Side-chain changes at the interface of an antibody Fv with a DUF6984 protein

The target was a DUF6984 domain-containing protein from unclassified Bacteroidota: MRKLYQKEKLLINCILEGKSHEYDIENLYVSEMNDGGMGSLYFIMEDKDEHYRKMGRMIVEKQFLDTDNVPILVSLNVDEDGYLFELDIWRADFGIILEYPTC

The starting binder was an antibody Fv: VH: EVKLVESGGGLGQPGGSLRLSCATSGFTFGDFKMNWARQPPGKALEWLGFIDEEDNGDTTEYSASVKGRFTISRDNSQGILYLQMNTLRAEDSATYYCARNLITAMDYWGQGTSVTVSS VL: DVLMTQTPLSLPVSLGDQASISCRFSQSFIKLGILVLIEWYLQKSGQSPKLLIYKATNRESGVPDRFSGSGSGTDFTLKISRVEAEDLGVYYCFQKTEDYRTFGGGTKLEIK

A model of the two together, with the target as the first chain:
């Protein structure tokens, strides 16, 4: 469990575009997913007991190309109550991300 | 519990029109992209189009097979998805399904409504 | 143009067999720099389709772990490790790109 890195904040704010004011990410804690080095994150609600949060929906999605021209899909998902749940980073060949996506 | 229920199918005439409805419940309808697909008797599924979330302006996209003839719309306050089918053809005879998108995929489908276009 | 072919059209099996269904493309989307999302659906007789796999390899919630998806590039596969009676029906691959959304022709999984 850790706070977001600067590169992660930049990516999240970039893909949120005009919605960035709806989400306060500065105080959020995350845990890294075991996704094979693609950099996906869970958002953790520190002020809650261990309880089951459920995926609600995707709020934004953006495509990037890695340095070797392989597509990367970045998605930001919220839980059923509308709170940030997951940052999903997926390289289409399931390989390790060569360069972290930036706008 | 998420539910999708299609209605409005039946017998149509070539060159005529039909309007299908998909009543939804168990989720916040306006937050989800919605799809229409069809399946002619004994044939493969065919994707027809989708309508985007309310926050993205209810924009639509269509397959080439129905673009210009079919129109997808939604009533976000009532949670109802619509398919307006104009200029009906015999090849439009099929079972029609509505489906919700969760993230990237169509996770819930209705039971379907049958449309028959006779000559 | 990238052509998609689903094979086989019919797959007769005995219960307990392994089954394998293929969705193949004439060119690699990765080599073209085009994002493709591959999904697998099952339609049982008289029922609507049910999502099994999304993003080529991810099982939808509630789908048994005997189902697995694999592949990238030109060849995508759905495997069933031990076929059960409830698995019978027609399987569809579904491709999504920015411009196209298309079902494969279907594979009927049926008893020998």
């Amino acid at each position: 469990m850790r706070k977001l890195y600067q590169k992660e904040k930049l990516l999240i704010n970039c893909i949120l575009e005009g919605k960035s004011h709806e989400y306060d990410i500065e105080n959020l804690y995350v845990s890294e997913m075991n996704d094979g080095g693609m950099g996906s994150l869970y958002f953790i609600m520190e002020d809650k007991d261990e309880h089951y949060r459920k995926m609600g929906r995707m709020i934004v999605e953006k495509q990037f190309l890695d340095t070797d021209n392989v597509p990367i899909l970045v998605s930001l998902n919220v839980d059923e109550d509308g709170y940030l749940f997951e940052l999903d980073i997926w390289r289409a060949d399931f390989g390790i991300i060569l360069e972290y996506p930036t706008c | 519990e998420v539910k999708l229920v299609e209605s409005g199918g039946g017998l149509g005439q070539p060159g005529g029109s039909l309007r299908l409805s998909c009543a939804t419940s168990g989720f916040t309808f306006g937050d989800f992209k919605m799809n229409w697909a069809r399946q002619p008797p004994g044939k493969a599924l065919e994707w027809l189009g989708f309508i985007d979330e309310e926050d993205n302006g209810d924009t639509t996209e269509y397959s080439a097979s129905v673009k210009g003839r079919f129109t997808i719309s939604r009533d976000n306050s009532q949670g109802i998805l619509y398919l307006q089918m104009n200029t009906l053809r015999a090849e439009d005879s099929a079972t029609y399904y509505c489906a919700r998108n969760l993230i990237t995929a169509m996770d819930y489908w209705g039971q379907g409504t049958s449309v028959t276009v006779s000559s | 143009d990238v052509l998609m072919t689903q094979t086989p059209l019919s797959l007769p099996v005995s219960l307990g067999d392994q089954a394998s269904i293929s969705c193949r493309f004439s060119q690699s989307f990765i080599k073209l720099g085009i994002l493709v999302l591959i999904e697998w659906y099952l339609q049982k007789s008289g029922q609507s389709p049910k999502l099994l796999i999304y993003k080529a390899t991810n099982r939808e919630s509630g789908v048994p772990d005997r189902f697995s998806g694999s592949g990238s590039g030109t060849d995508f596969t759905l495997k069933i490790s031990r076929v059960e009676a409830e698995d019978l029906g027609v399987y569809y691959c579904f491709q999504k790109t920015e411009d196209y959304r298309t079902f494969g022709g279907g594979t009927k999984l049926e008893i020998k």

Residues of the binder's heavy and light chains are marked HC and LC, and unmarked residues belong to the target. Numbering is sequential along each chain and follows no antibody scheme. All structures and effects on binding were predicted by computation, and none was measured.

The site lay mostly on strands of the target. In the starting design, HC Asp31, HC Phe32 and HC Glu53 gathered around Arg57, while HC Ile103 rested against Met55 and Met58. The light chain covered a largely hydrophobic surface that included Val70, Pro71, Leu73, Trp90 and Phe94, and LC Lys55 paired with Asp88. Each round altered the running best and was judged against it.

Round 1. LC T57I replaced a CDR-L2 threonine that lay against Phe94. Predicted affinity improved, and the change was carried forward. LC Ile57 met the same ring and found no new partner. Isoleucine keeps the β-branched shape of threonine but has a hydrocarbon group in place of the hydroxyl, so it probably offered Phe94 a better nonpolar surface.

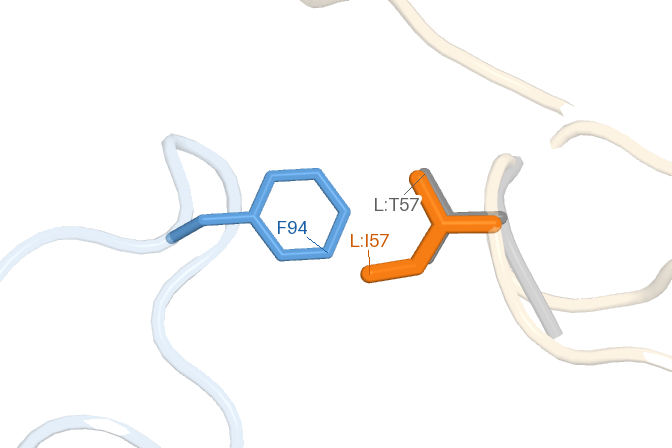
LC T57I beside Phe94, with the old side chain in gray, the new one in orange and the target in blue. Dashes in these pictures mark polar contacts in a single prediction; the text counts only contacts that most of the models share.

Round 2. LC I30L + LC I34E altered two CDR-L1 isoleucines. LC Ile30 had packed against Val70, Ala92 and Asp93, whereas LC Ile34 had only grazed Pro71. The model suggested that the pair hindered recognition of the target, and it was dropped. LC Glu34 remained at the edge of Pro71, but LC Leu30 made no lasting contact. Moving the branch point at LC position 30 may have spoiled a close fit, although a cost from the new charge could not be excluded.

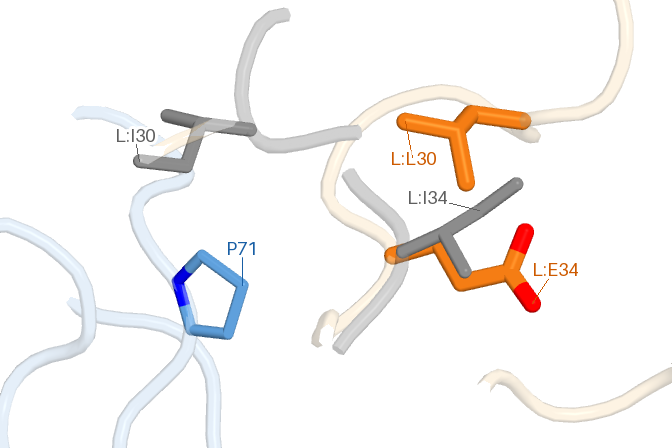
LC I30L + LC I34E near Pro71, with the earlier binder superimposed on the new pose.

Round 3. HC D31H + LC L35W changed both chains. HC Asp31, in CDR-H1, had formed a salt bridge with Arg57, and LC Leu35, in CDR-L1, had sat among Gln63, Pro71, Leu73 and Trp90. Modeling suggested that the binder lost a great deal of affinity, so the running best stood. The complex could not be placed reliably, leaving the new contacts unknown. Tryptophan may have been too bulky for the space that leucine filled, but its effect was not separated from that of the histidine.

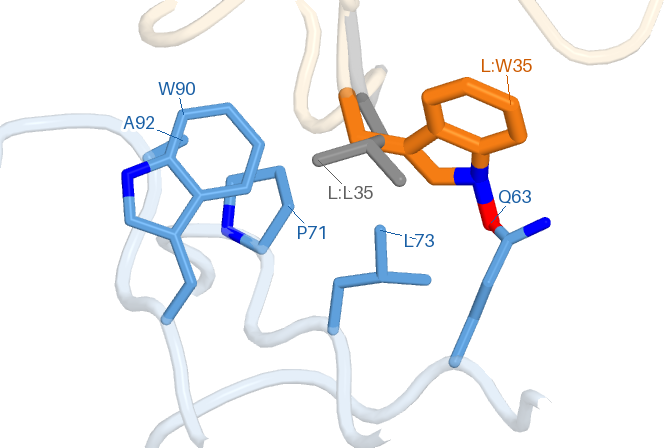
LC L35W with Gln63, Pro71, Leu73, Trp90 and Ala92.

Round 4. HC D31W + HC E53D replaced the same aspartate beside Arg57 and shortened a CDR-H2 glutamate that by then only brushed Arg57 and Met58. The pair was predicted to render the binder more potent at binding the target, and both changes were kept. HC Trp31 lay against Arg57, HC Asp53 had no persistent contact, and the unchanged HC Asp55 gained a salt bridge to Arg57. An indole ring pairs well with an arginine side chain, so the benefit plausibly came from giving Arg57 an aromatic neighbor while another carboxylate met its charge.

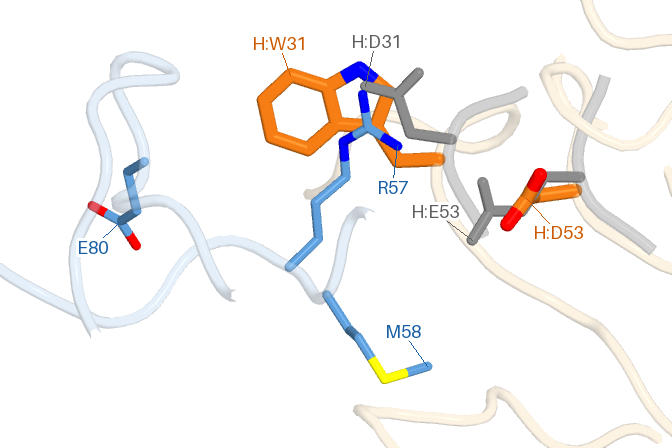
HC D31W + HC E53D with Arg57, Met58 and Glu80.

Round 5. HC T104I replaced a CDR-H3 threonine in marginal contact with Glu61. Computed affinity was essentially unaltered, and the threonine stayed. The isoleucine was just as marginal, and a salt bridge between HC Asp55 and Lys19 disappeared. A nonpolar side chain presumably had little to offer the carboxylate of Glu61.

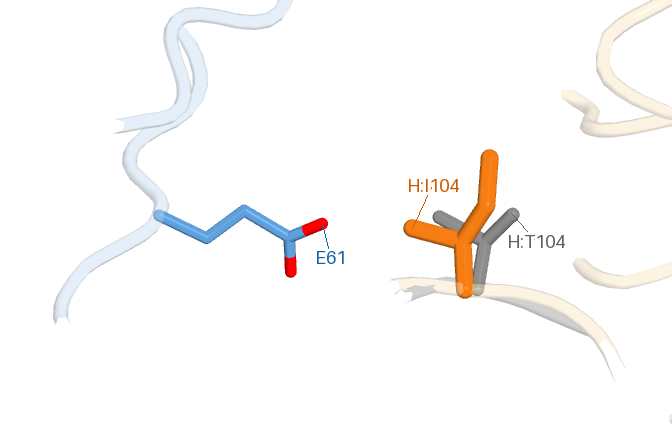
HC T104I next to Glu61.

Round 6. LC K55F replaced the CDR-L2 lysine that formed a salt bridge with Asp88 and leaned on Trp90. The model indicated that this severely hindered recognition, and the change was discarded. LC Phe55 packed against Leu73 and Trp90 but could not pair with Asp88. Elsewhere, HC Trp31 reached Glu80 and HC Ile103 lost its packing against Met58. Added hydrophobic contact apparently could not make up for leaving Asp88 without its positive partner.

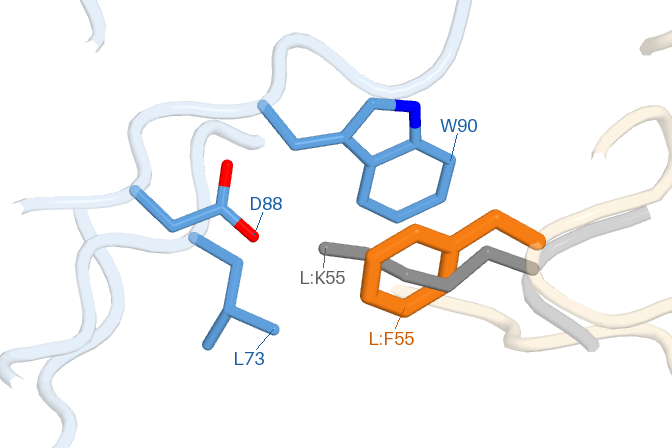
LC K55F with Leu73, Asp88 and Trp90.

Round 7. HC W31K + LC I30M exchanged the tryptophan on Arg57 and the isoleucine on Val70, Ala92 and Asp93. In the model the binder lost affinity, and neither change was kept. HC Lys31 still touched Arg57, bringing like charges together, and the bridge from HC Asp55 to Arg57 was lost. LC Met30 held Ala92 and Asp93 but not Val70, while LC Ala56 settled against Phe94. Charge repulsion and poorer packing at Val70 could each have contributed.

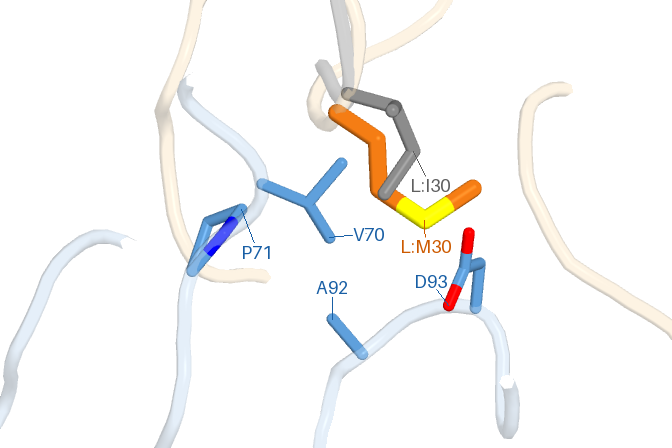
LC I30M with Val70, Pro71, Ala92 and Asp93.

Round 8. LC I57Y put an aromatic residue in place of the isoleucine on Phe94. This was expected to render the binder less potent at binding, so isoleucine was retained. The tyrosine also lay against Phe94, and the contacts alone did not explain the loss. Together with round 1, the result suggested a preference for a compact, wholly nonpolar side chain.

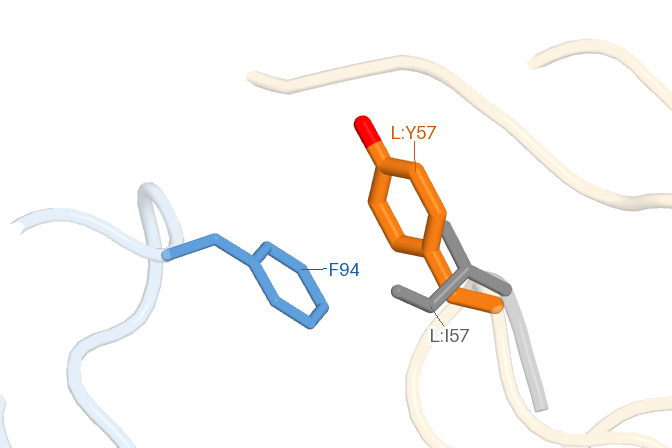
LC I57Y beside Phe94.

Round 9. LC K55I + LC A56L replaced the lysine that engaged Asp88 and Trp90 and the adjacent alanine, which lightly touched Phe94. Predicted affinity was heavily compromised, and the pair was rejected. No dependable binding arrangement emerged from which to read contacts. Removal of the charge facing Asp88 was a likely cause, as in round 6, though the larger residue at LC position 56 might also have caused crowding.

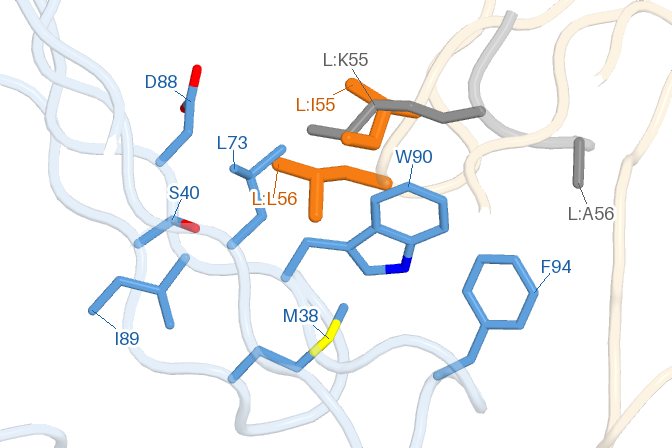
LC K55I + LC A56L amid target residues including Leu73, Asp88, Trp90 and Phe94.

Round 10. LC I30M + LC L35V altered the isoleucine on Val70, Ala92 and Asp93 and the leucine on Gln63, Pro71, Leu73 and Trp90. The model suggested that recognition was hindered, and the running best was unchanged. LC Met30 again missed Val70, and the shorter LC Val35 kept Gln63 and Pro71 but no longer reached Leu73 or Trp90. HC Trp31 gained contact with Glu80, and HC Asp55 lost its bridge to Lys19. Thinner coverage of the hydrophobic surface probably accounted for the decline, with the share of each change unresolved.

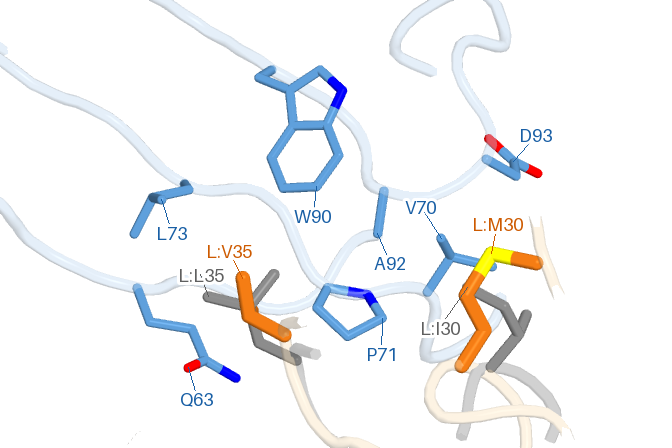
LC I30M + LC L35V with Gln63, Val70, Pro71, Leu73, Trp90, Ala92 and Asp93.

Round 11. HC F32H + HC T104H replaced two peripheral residues, a CDR-H1 phenylalanine that skimmed Gly56 and Arg57 and the threonine near Glu61. Modeling suggested that the binder gained affinity, and this design became the running best. HC His32 only grazed Gly56, but HC His104 packed against Glu61 and formed a hydrogen bond with it. New packing also joined HC Trp31 to Glu80, HC Ile103 to Arg57 and LC Ala56 to Phe94, while HC Asp55 lost its bridge to Lys19. Histidine can donate a hydrogen bond at a longer reach than threonine, which may have helped, but neither change was tested alone.

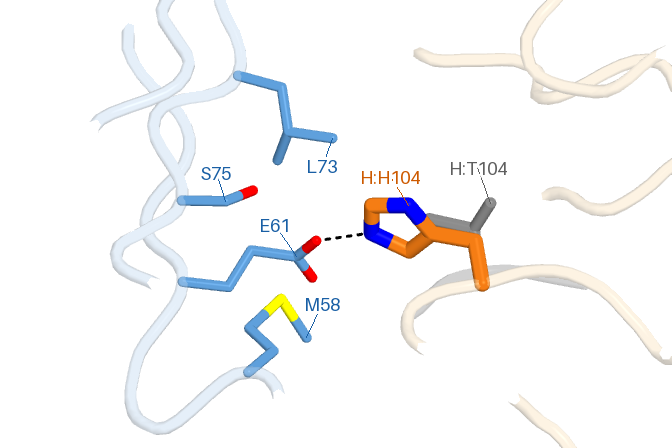
HC T104H with Met58, Glu61, Leu73 and Ser75.

Round 12. LC I30W + LC L35E enlarged the residue on Val70, Ala92 and Asp93 and placed a charge where leucine met Gln63, Pro71, Leu73 and Trp90. The pair was predicted to render the binder far less potent at binding, and it was set aside. LC Trp30 touched Val70, Pro71 and Ala92, while LC Glu35 packed only against Leu73 and lay close to the similarly charged Glu61. HC His104 lost its packing against Glu61, and HC Ile103 reached Asn77. An acid on a nonpolar surface beside another acid was probably costly, although the bulky tryptophan may have added to the loss.

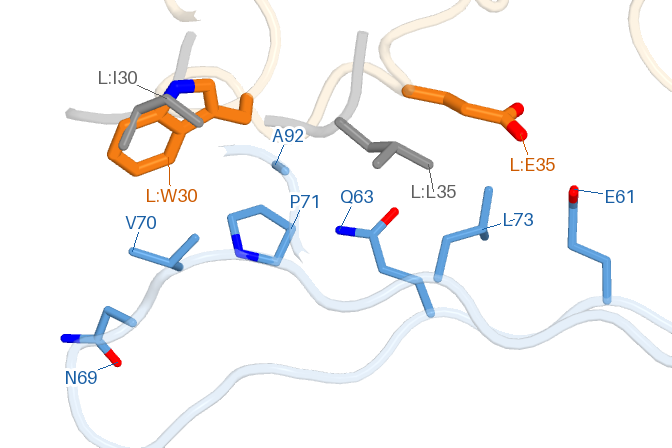
LC I30W + LC L35E amid target residues including Glu61, Val70, Pro71, Leu73 and Ala92.

Round 13. HC W31F reduced the size of the aromatic residue that now spanned Gly56, Arg57 and Glu80. Modeled affinity was compromised, and tryptophan remained. HC Phe31 kept only Arg57, and HC Asp55 switched its salt bridge from Arg57 to Lys19. HC His104 packed against Leu73 instead of Glu61, and HC Ile103 picked up Asn77. This single change suggested that an aromatic ring was not sufficient and that the breadth of the indole mattered.

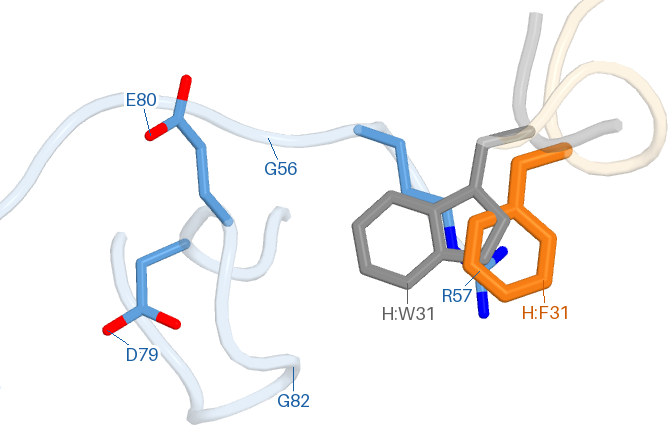
HC W31F with Gly56, Arg57, Asp79, Glu80 and Gly82.

Round 14. HC I103G + HC H104T removed the CDR-H3 side chain lying on Met55, Arg57 and Met58 and reverted the histidine bonded to Glu61. The model suggested that recognition was hardly affected, and the pair was not adopted. HC Gly103 made only faint contact with the methionines, while HC Thr104 packed against Met58. That packing may have compensated in part, but the contacts did not fully explain the tolerance. The result cautioned against crediting round 11 to the hydrogen bond alone.

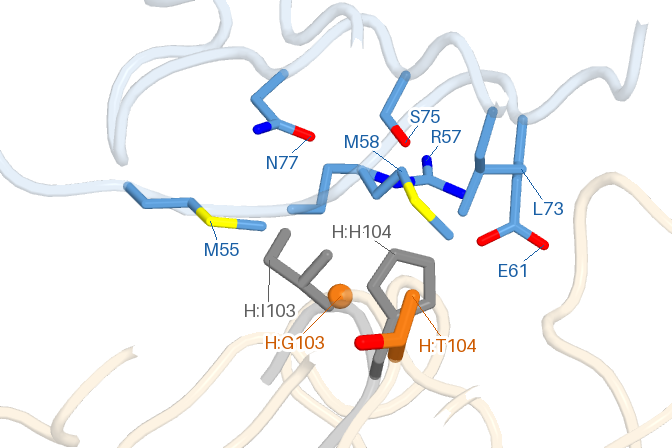
HC I103G + HC H104T amid target residues including Met55, Arg57, Met58 and Glu61.

Round 15. HC A105R + LC K55R replaced a CDR-H3 alanine that had no regular target partner and the lysine on Asp88 and Trp90. Modeling indicated a gain in affinity, and both changes were carried forward. LC Arg55 preserved the salt bridge and the packing, whereas HC Arg105 made no stable contact. The flat guanidinium group may have suited a carboxylate and an indole better than the amine of lysine did. An indirect effect of HC Arg105, through loop shape or longer-range attraction, was also possible.

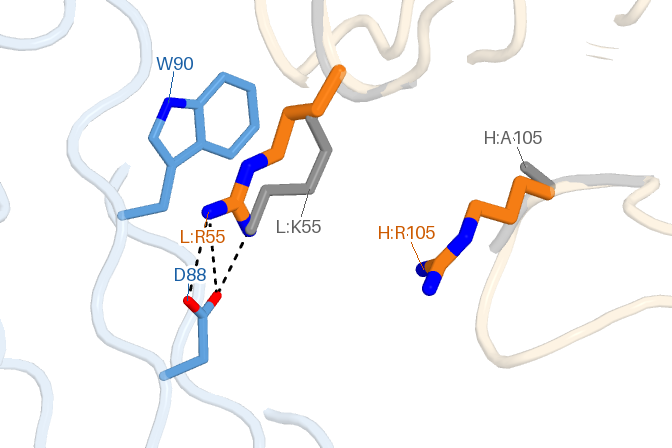
HC A105R + LC K55R with Asp88 and Trp90.

Round 16. HC I103L + LC I57F exchanged the isoleucine on Met55, Arg57 and Met58 and the one on Phe94. The binder was predicted to become less potent at binding, and the pair was dropped. HC Leu103 kept the same partners and added Asn77, and LC Phe57 stayed on Phe94, so the contacts gave no evident cause. A poorer fit of rings at LC position 57 would agree with round 8, although the leucine might also have contributed.

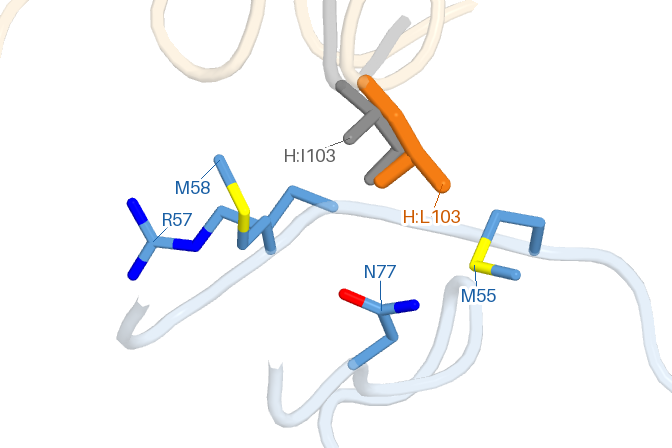
HC I103L with Met55, Arg57, Met58 and Asn77.

The best design overall came from round 15 and carried HC D31W + HC F32H + HC E53D + HC T104H + HC A105R + LC K55R + LC T57I. It was predicted to bind far better than the starting design, and its interface was modeled with confidence.

Its sequence was: VH: EVKLVESGGGLGQPGGSLRLSCATSGFTFGWHKMNWARQPPGKALEWLGFIDDEDNGDTTEYSASVKGRFTISRDNSQGILYLQMNTLRAEDSATYYCARNLIHRMDYWGQGTSVTVSS VL: DVLMTQTPLSLPVSLGDQASISCRFSQSFIKLGILVLIEWYLQKSGQSPKLLIYRAINRESGVPDRFSGSGSGTDFTLKISRVEAEDLGVYYCFQKTEDYRTFGGGTKLEIK

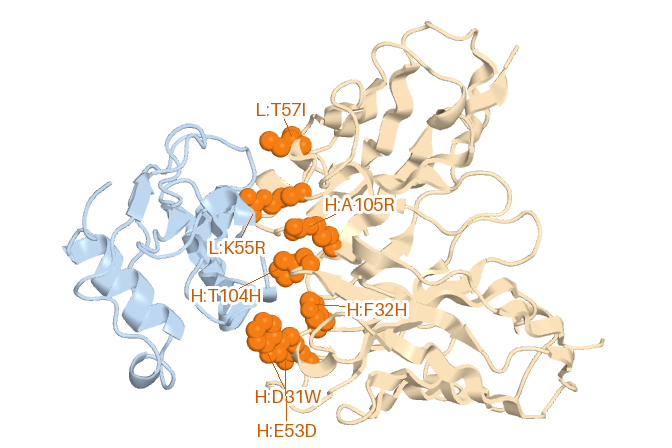
The whole final complex, with the target in pale blue, the binder in pale orange and the side chains that differ from the start as orange spheres.

Taken together, the predictions most clearly favored a positive side chain at LC position 55, paired with Asp88 and lying against Trp90. Both lysine and arginine served, with arginine present in the best design. Around it they favored aliphatic residues of particular shapes: LC Leu35 on Leu73 and Trp90, LC Ile30 on Val70, Ala92 and Asp93, and LC Ile57 on Phe94. The evidence for LC positions 30 and 35 came only from paired changes, and LC Leu37, also on Trp90, was never varied.

On the heavy chain, the predictions favored a broad tryptophan at position 31 against Arg57, with HC Asp55 supplying the opposite charge. CDR-H3 appeared more permissive, since HC Ile103 on the methionines and HC His104 on Glu61 could be replaced together at little predicted cost. The changes to avoid, by the same predictions, were a neutral hydrophobic residue facing Asp88, an aromatic ring at LC position 57 and a smaller ring at HC position 31. Less certainly, they included shortening or enlarging LC Leu35, reshaping LC Ile30, and placing a like charge beside Arg57 or Glu61.